# Residue by residue: a minibinder against a DUF3037 domain-containing protein

The target is a DUF3037 domain-containing protein from Actinomycetes, possibly one domain of a longer chain.

Target sequence: MSRHAFQYAVLRAVPRIDRGEFVNVGVILYCQGLDYLHASVVVDDVRLRALAEEVDLDAVRTSAEAVVTACRHPEGTAREGTGLAHTFGRLTAPRSTVVQPSPVHAGVTEDPAHTLGALLGKLVAPPAPR

Starting binder, 69 residues: SEALERYFKALGTKQMLLAEFAKKVDLDKVTEEEMRKVDRLAHELTQEYLKHPEKKEEYIERMVQIVKQ

Folding the sequences together gives this model.
């Protein structure tokens, strides 16, 4: 079982762009060595409404799910191996939308699907009670 | 746009530096703490590389040193 370098970003829902407050709603993960590009999302309505009562939860879900869909159907406009890398770059580029990516971080994994689930639990799911 | 092109260039550089790092170390022995430090350094070295690409091997060796000590 060998480990591979991977990169990820957190997807952040920003109900009010002028305030810049956010709730994590997903993770996108790219592992070049295993040709793995996927994202997973969990939207917490209660936490988002706590930031902005008037938040458009449908817009948040639609924007977050668009990232998931783009990972399933990456555009093959570059060479084959670079198609996933280009898609990851496009999806993690800074933008002022209701769902925004965090900075890209790196790690190591032997199982990127498991790592994606673990990151989702650690960074997106509500933290366990103390 | 220029901002997007700069972003892609920086991301590609960071990916290249991390790929070169991965070739020189045993990833099975890299701890999570060490990998966080490598990630931070690779991010910082991306801008140095864009200014001084001739120092590429020096930058990669600095990343490798995090894992050694």
């Amino acid at each position: 079982m060998s480990r591979h370098a991977f990169q990820y970003a957190v997807l952040r829902a920003v109900p009010r762009i002028d305030r810049g407050e956010f709730v994590n709603v997903g993770v996108i993960l790219y592992c070049q060595g295993l040709d793995y590009l996927h994202a997973s999302v969990v939207v917490d309505d209660v936490r988002l409404r706590a930031l902005a009562e008037e938040v458009d939860l449908d817009a948040v879900r639609t924007s977050a799910e668009a990232v998931v869909t783009a990972c399933r159907h990456p555009e093959g406009t570059a060479r084959e191996g670079t198609g996933l890398a280009h898609t990851f770059g496009r999806l993690t580029a800074p933008r002022s939308t209701v769902v925004q990516p965090s900075p890209v971080h790196a790690g190591v994994t032997e199982d990127p699907a498991h790592t994606l689930g673990a990151l989702l639990g650690k960074l997106v799911a509500p933290p366990a009670p103390r | 746009s220029e901002a997007l092109e700069r972003y892609f260039k920086a991301l590609g550089t960071k990916q290249m530096l991390l790929a070169e790092f991965a070739k020189k170390v045993d990833l099975d022995k890299v701890t999570e703490e060490e990998m966080r430090k490598v990630d931070r350094l690779a991010h910082e070295l991306t801008q140095e590389y864009l200014k001084h690409p001739e120092k590429k091997e020096e930058y990669i060796e600095r990343m490798v040193q995090i894992v050694k000590q």

The structures and the binding changes described here are all a computational model's predictions; none of them has been observed in an experiment.

## Position 8, beside the target's His86 and Gly89

Round 1 is F8M. Phe8 sits on the binder's helix 1 and packs against the target's His86, Gly89 and Arg90. The edited design ranks better than the starting one, so Met8 is carried forward into the new incumbent. Met8 still packs on His86 and Gly89 but gives up Arg90. One contact fewer does not explain a gain, so the reason stays open.

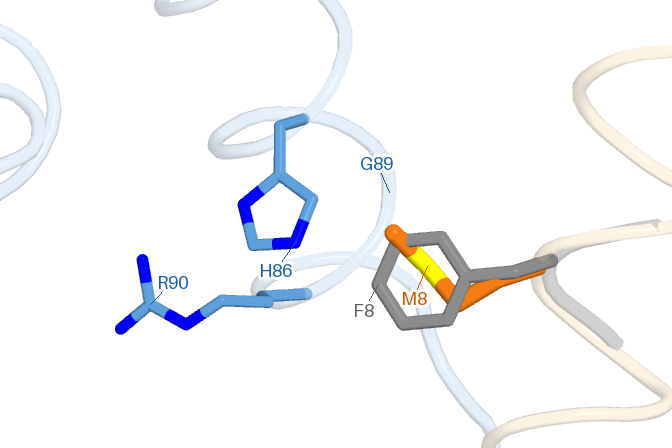
Close-up of F8M, with the old side chain in gray, the new one in orange and the target's His86, Gly89 and Arg90 in blue. Dashes in these pictures mark polar contacts in a single prediction; the text follows the consensus of the predictions, so the two can differ.

Round 2 is M8K, at the same spot, where Met8 now packs on His86 and Gly89. Computed binding goes down by a large margin, and the incumbent keeps Met8. Lys8 replaces the packing with a hydrogen bond to His86. Elsewhere, the binder's Asp28 and Glu32 pick up salt bridges to the target's Arg3 and Lys122, while Asp28 loses its backbone hydrogen bond to Arg3. The contacts alone don't account for so steep a drop.

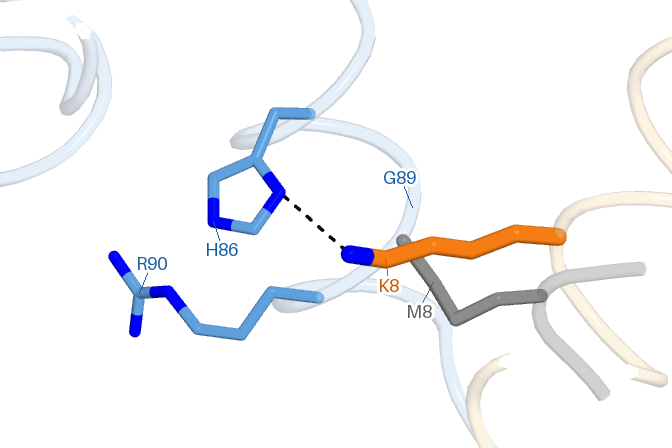
Close-up of M8K beside the target's His86, Gly89 and Arg90.

## Helix 1 along Val104, and the loop at Arg3

Round 3 pairs K14Y with H43N. Lys14, on helix 1, uses its side chain to hydrogen-bond the backbone of the target's Val104; His43, on helix 2, has no steady contact with the target. The pair ranks better than the incumbent, and both edits are kept. Tyr14 packs on Gln7 and Val104 and hydrogen-bonds the backbone of Ala106, while Asn43 only grazes Val104. Asp28's backbone bond to Arg3 is lost. Tyrosine probably helps by offering both a broad aromatic ring and a polar hydroxyl, though the two edits are not tested apart.

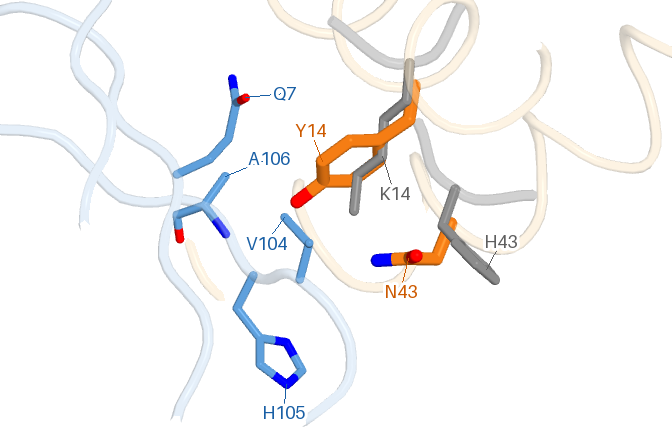
Close-up of K14Y and H43N near the target's Gln7, Val104, His105 and Ala106.

Round 4 combines M8L with L27V. Met8 packs on His86 and Gly89; Leu27, in the loop between the helices, packs on Arg3, His4 and Val108 and makes a backbone hydrogen bond to Arg3. The double edit is predicted to bind worse, and neither change is kept. Leu8 touches only Gly89, and Val27 keeps Arg3 and Val108 but loses His4 and the backbone bond. Tyr14 also lets go of Gln7, and Met35 of Val108. Valine's smaller side chain may simply cover less of the target, but the pair leaves the blame undivided.

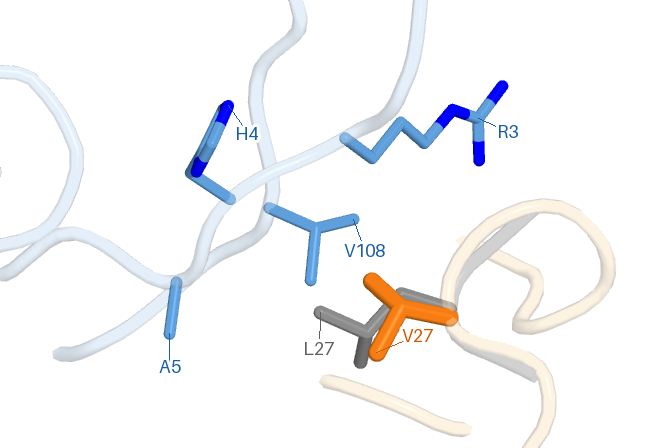
Close-up of L27V, from the M8L and L27V pair, with the target's Arg3, His4, Ala5 and Val108.

Round 5 is Y14L with Q15N. Tyr14 packs on Gln7 and Val104 and bonds the backbone of Ala106, while its neighbour Gln15 packs on Gln7 and hydrogen-bonds it. Computed binding goes down sharply, so Tyr14 and Gln15 stay. Leu14 makes only slight contact with Val104, and Asn15 holds the hydrogen bond to Gln7 without the packing. Asp28 regains its backbone bond to Arg3 but loses its packing there, and Leu27 loses Val108. Leucine has no hydroxyl with which to replace tyrosine's hydrogen bond, a likely part of the cost.

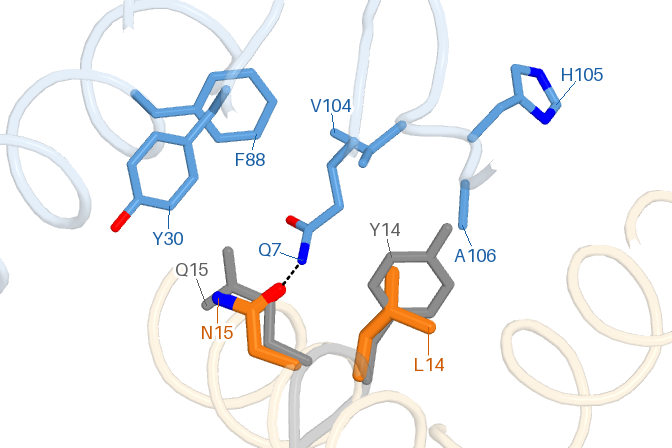
Close-up of Y14L and Q15N around the target's Gln7, Tyr30, Phe88, Val104, His105 and Ala106.

Round 6 joins L11R to D28E. Leu11, on helix 1, packs on Val104, and Asp28, in the loop, packs on Arg3. The result ranks far worse than the incumbent, and both edits are dropped. Arg11 still packs on Val104, and Glu28 keeps its packing on Arg3 while its side chain bonds that residue's backbone. Met8 gains Arg90 and Leu18 gains Ala5, but Tyr14 loses both Val104 and the Ala106 backbone, and Gln15 loses its bond to Gln7. A plausible reason is that a charged arginine suits the nonpolar Val104 poorly.

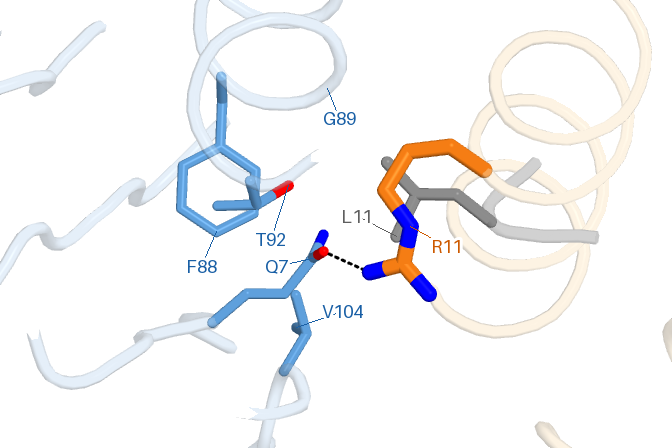
Close-up of L11R, from the L11R and D28E pair, with the target's Gln7, Phe88, Gly89, Thr92 and Val104.

## Leu27, Met35 and Leu18, around Ala106 and Val108

Round 7 is L27M plus M35L. Leu27 packs on Arg3, His4 and Val108 with a backbone bond to Arg3; Met35, on helix 2, packs on Ala106, Gly107 and Val108. The pair is predicted to bind far worse, and the incumbent stands. Met27 keeps the backbone bond but now packs only on Ala5, and Leu35 loses Ala106. Leu18 also loses Ala106, and Asp28 loses Arg3. All four side chains involved in the swaps are nonpolar, so the lost packing is a likelier cause than any change in polarity.

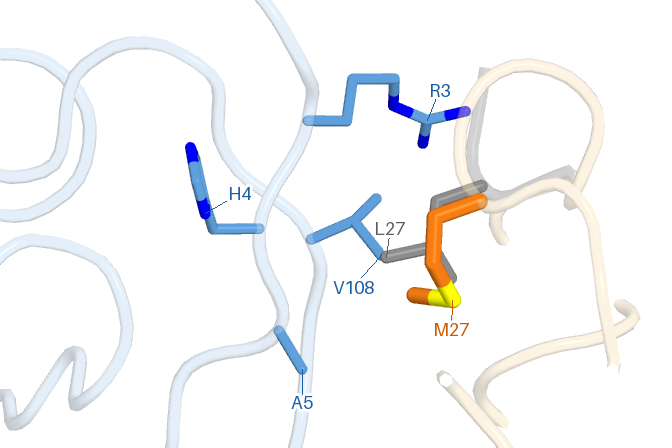
Close-up of L27M, from the L27M and M35L pair, with the target's Arg3, His4, Ala5 and Val108.

Round 8 tests L18M alone. Leu18, on helix 1, packs on Ala106. The edit ranks worse, and Leu18 remains. Met18 is left with only a marginal touch on Ala106. Since both side chains are nonpolar, the difference is probably one of shape and fit.

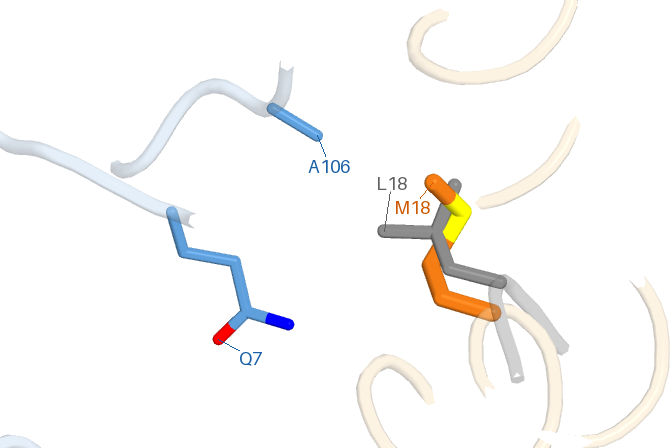
Close-up of L18M beside the target's Gln7 and Ala106.

## The start of helix 1, and Asp39 on helix 2

Round 9 is Y7N. Tyr7 packs on Gly89, Thr92, Ala93 and Pro94, and its side chain hydrogen-bonds both Thr92 itself and that residue's backbone. Computed binding goes down a long way, and Tyr7 stays in place. Asn7 packs only on Ala93 and Pro94, and both hydrogen bonds disappear. Asparagine is polar but much smaller and has no aromatic ring, which likely explains the lost coverage.

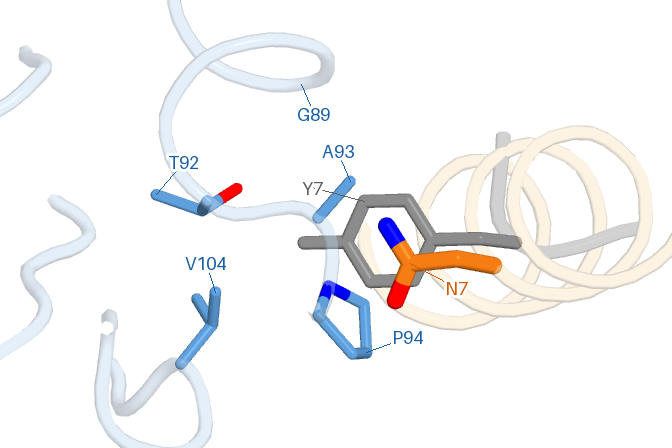
Close-up of Y7N with the target's Gly89, Thr92, Ala93, Pro94 and Val104.

Round 10 brings L4F and V30L together. Leu4, near the start of helix 1, barely meets Ala93; Val30, in the loop, makes a backbone hydrogen bond to Arg3. The double edit ranks level with the incumbent, which is left as it is. Phe4 now packs on Arg90 and Ala93, Leu30 keeps the backbone bond, and Asp28 gains one to Arg3, while Met35 loses Val108. The larger ring at position 4 finds more surface, but with no predicted benefit overall.

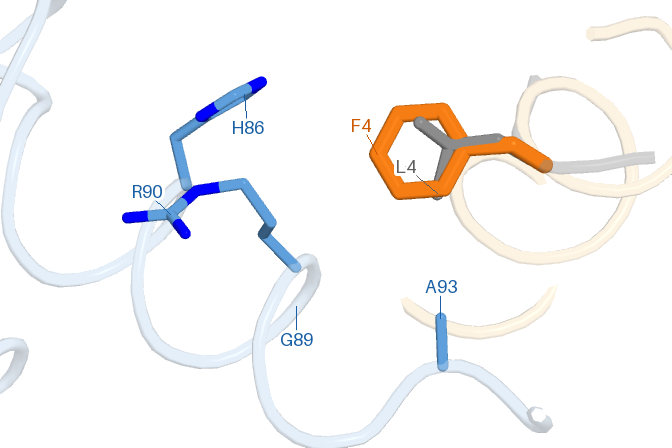
Close-up of L4F, from the L4F and V30L pair, with the target's His86, Gly89, Arg90 and Ala93.

Round 11 is D39N with N43Y. Asp39, on helix 2, packs on His105 and Ala106, and its side chain hydrogen-bonds both His105 and the backbone of Ala106; Asn43 only brushes Val104. The pair is predicted to bind far worse, and neither edit is adopted. Asn39 keeps everything except the hydrogen bond to His105. Tyr43 packs on Val104 and bonds its backbone, and Asp28 gains a backbone bond to Arg3. Losing aspartate's negative charge beside His105 may matter, though the drop can't be assigned to one edit.

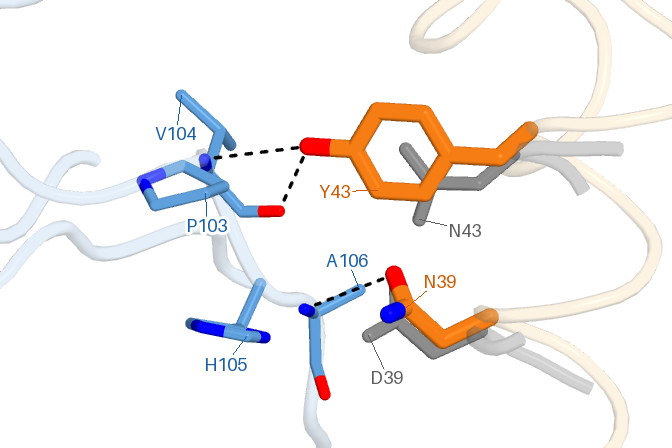
Close-up of D39N and N43Y with the target's Pro103, Val104, His105 and Ala106.

Round 12 sets L4E beside M8L. Leu4 has its faint contact with Ala93, and Met8 packs on His86 and Gly89. Predicted binding is essentially unchanged, and the incumbent carries on without either edit. Glu4 forms a salt bridge with Arg90, as opposite charges allow, and Leu8 keeps only Gly89. Asp28 gains a backbone bond to Arg3. A gain at one position could be hiding a loss at the other.

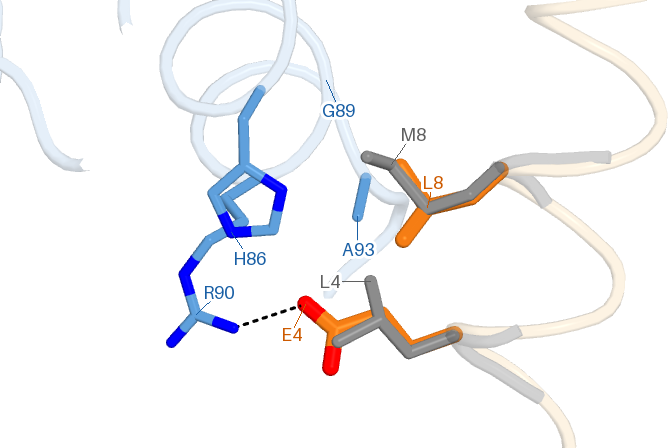
Close-up of M8L and L4E with the target's His86, Gly89, Arg90 and Ala93.

Round 13 is M8Y by itself, replacing the methionine that packs on His86 and Gly89. The two designs rank about the same, so Met8 stays. Tyr8 packs on Gly89 and Arg90 instead, while Tyr7 loses Gly89 and Asp28 loses Arg3. The contact gained with Arg90 may roughly offset those lost.

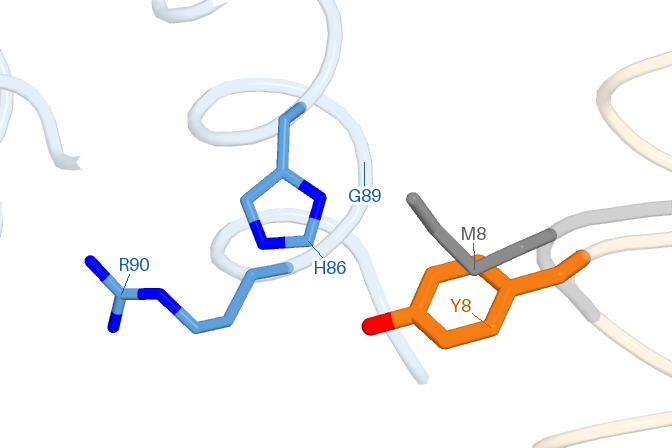
Close-up of M8Y with the target's His86, Gly89 and Arg90.

Round 14 is D39S, which isolates position 39. Asp39 packs on His105 and Ala106 and bonds both His105 and the Ala106 backbone. This edit ranks worse, and Asp39 is retained. Ser39 still packs on Ala106 and bonds its backbone, but contact with His105 is gone. Serine is smaller and uncharged, which probably explains that loss.

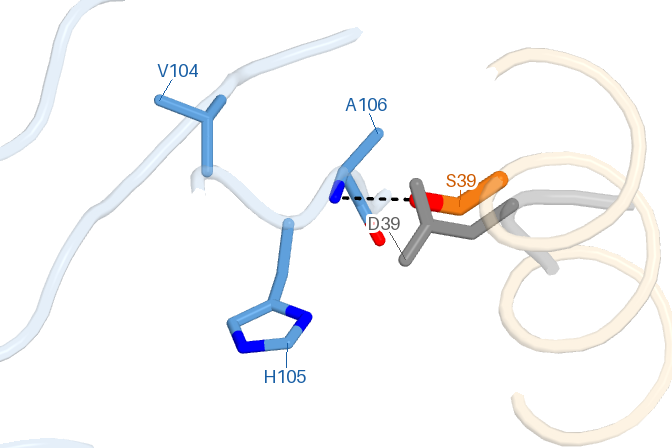
Close-up of D39S with the target's Val104, His105 and Ala106.

## Helix 1 and the Leu27 loop, revisited

Round 15 is Q15S with L27V. Gln15 packs on and hydrogen-bonds Gln7; Leu27 packs on Arg3, His4 and Val108 and makes its backbone bond to Arg3. Computed binding goes down by a wide margin, and both original residues stay. Ser15 keeps the hydrogen bond but not the packing, and Val27 keeps only its packing on Arg3. Both replacements are smaller, so reduced coverage is the likely common thread.

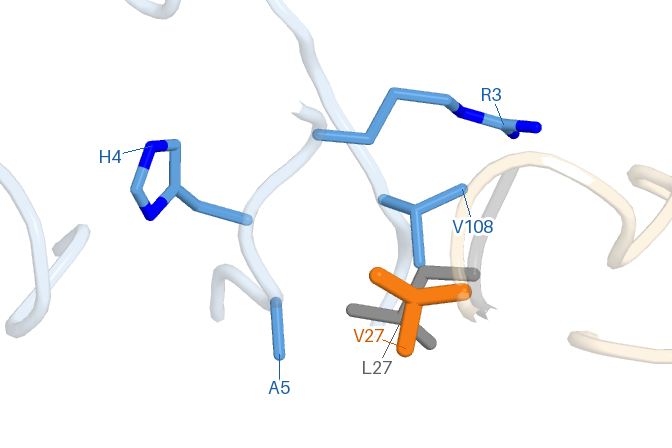
Close-up of L27V, from the Q15S and L27V pair, with the target's Arg3, His4, Ala5 and Val108.

Round 16 is M8D with L11W. Met8 packs on His86 and Gly89, and Leu11 on Val104. The pair is predicted to bind worse and is not carried forward. Asp8 has no steady contact. Trp11 packs on Gln7, Tyr30, Phe88 and Gly89 and bonds the backbone of Ala85, but no longer packs on Val104. Gln15 switches its hydrogen bond from Gln7 to Gln32, Asp39 loses its bond to His105, and Asp28 gains a backbone bond to Arg3. Tryptophan's bulk may be what disturbs its neighbours.

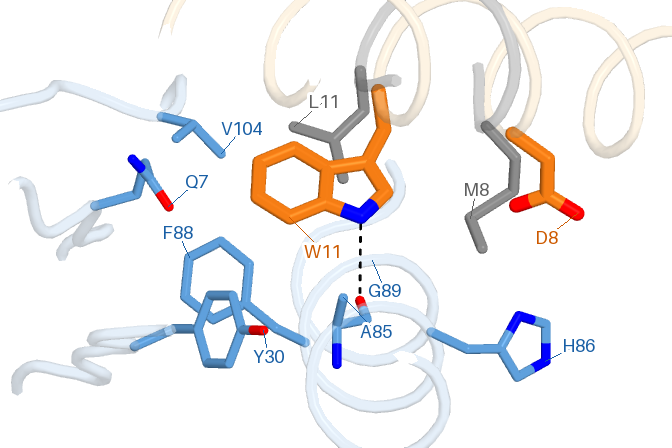
Close-up of L11W and M8D with the target's Gln7, Tyr30, Ala85, His86, Phe88, Gly89 and Val104.

Round 17 is M8R, again replacing the packing on His86 and Gly89. It ranks on a par with the incumbent, which does not change. Arg8 trades that packing for a hydrogen bond to His86. Lys8 makes the same listed trade in round 2 yet falls far behind, so the contacts don't explain the difference between them.

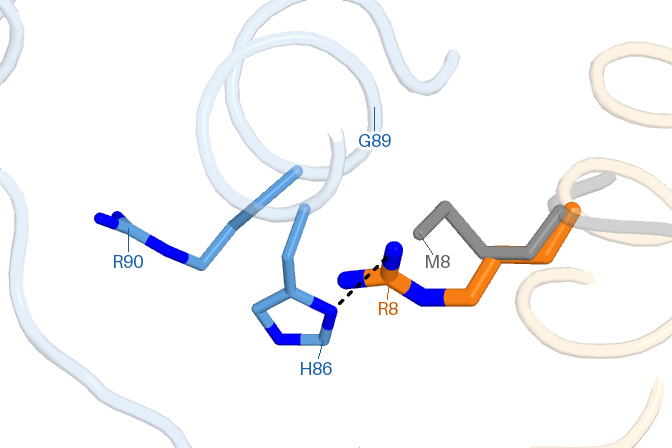
Close-up of M8R with the target's His86, Gly89 and Arg90.

Round 18 is L27M alone, at the loop residue that packs on Arg3, His4 and Val108 and bonds Arg3 through its backbone. No real change in binding is predicted, and Leu27 stays. Met27 packs on Ala5 and Val108, without the backbone bond, and Asp28 loses Arg3. Methionine is also nonpolar, which may be why it can stand in here.

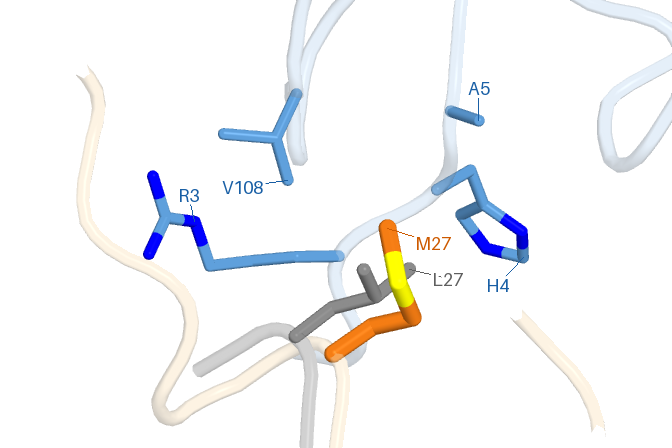
Close-up of L27M with the target's Arg3, His4, Ala5 and Val108.

The overall best is therefore the incumbent from round 3, which carries F8M, K14Y and H43N and ranks far better than the starting design.

Final binder: SEALERYMKALGTYQMLLAEFAKKVDLDKVTEEEMRKVDRLANELTQEYLKHPEKKEEYIERMVQIVKQ

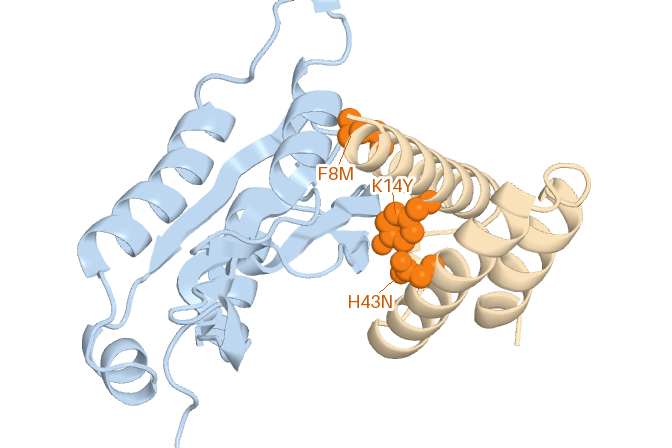
The whole final complex, with the target in pale blue, the binder in pale orange and the side chains that differ from the start as orange spheres.

## What this target wants from a binder

The predictions favor a helix 1 with an aromatic, hydrogen-bonding residue at each of two places. Tyr7 covers Gly89 to Pro94 and bonds Thr92, and asparagine there costs a great deal. Tyr14 spans Gln7 and Val104 and reaches the Ala106 backbone. Its gain arrives alongside H43N and its loss alongside Q15N, so its exact share is uncertain.

Between and beyond them, the model favors nonpolar Leu11 against Val104 and Leu18 against Ala106. Methionine at 18 is worse on its own; arginine and tryptophan at 11 fail only in pairs. Gln15 appears to need its length as well as its hydrogen bond to Gln7, since both shorter replacements keep the bond and still sit in designs that rank far worse, again in pairs.

On helix 2, an acidic Asp39 beside His105 is favored, and serine alone is worse. Met35 looks worth keeping: L27M is neutral alone but far worse with M35L, which points to M35L or to the combination.

Two places are more forgiving. Position 8 accepts methionine, tyrosine or arginine about equally, but lysine is best avoided. Position 27 takes leucine or methionine, while valine appears only in pairs that lose. Position 4 can change without clear gain, at least in the pairs tried.

Finally, new contacts are not a goal in themselves. Lys8, Tyr43 and Trp11 all come with added hydrogen bonds or salt bridges, and all belong to designs predicted to bind worse.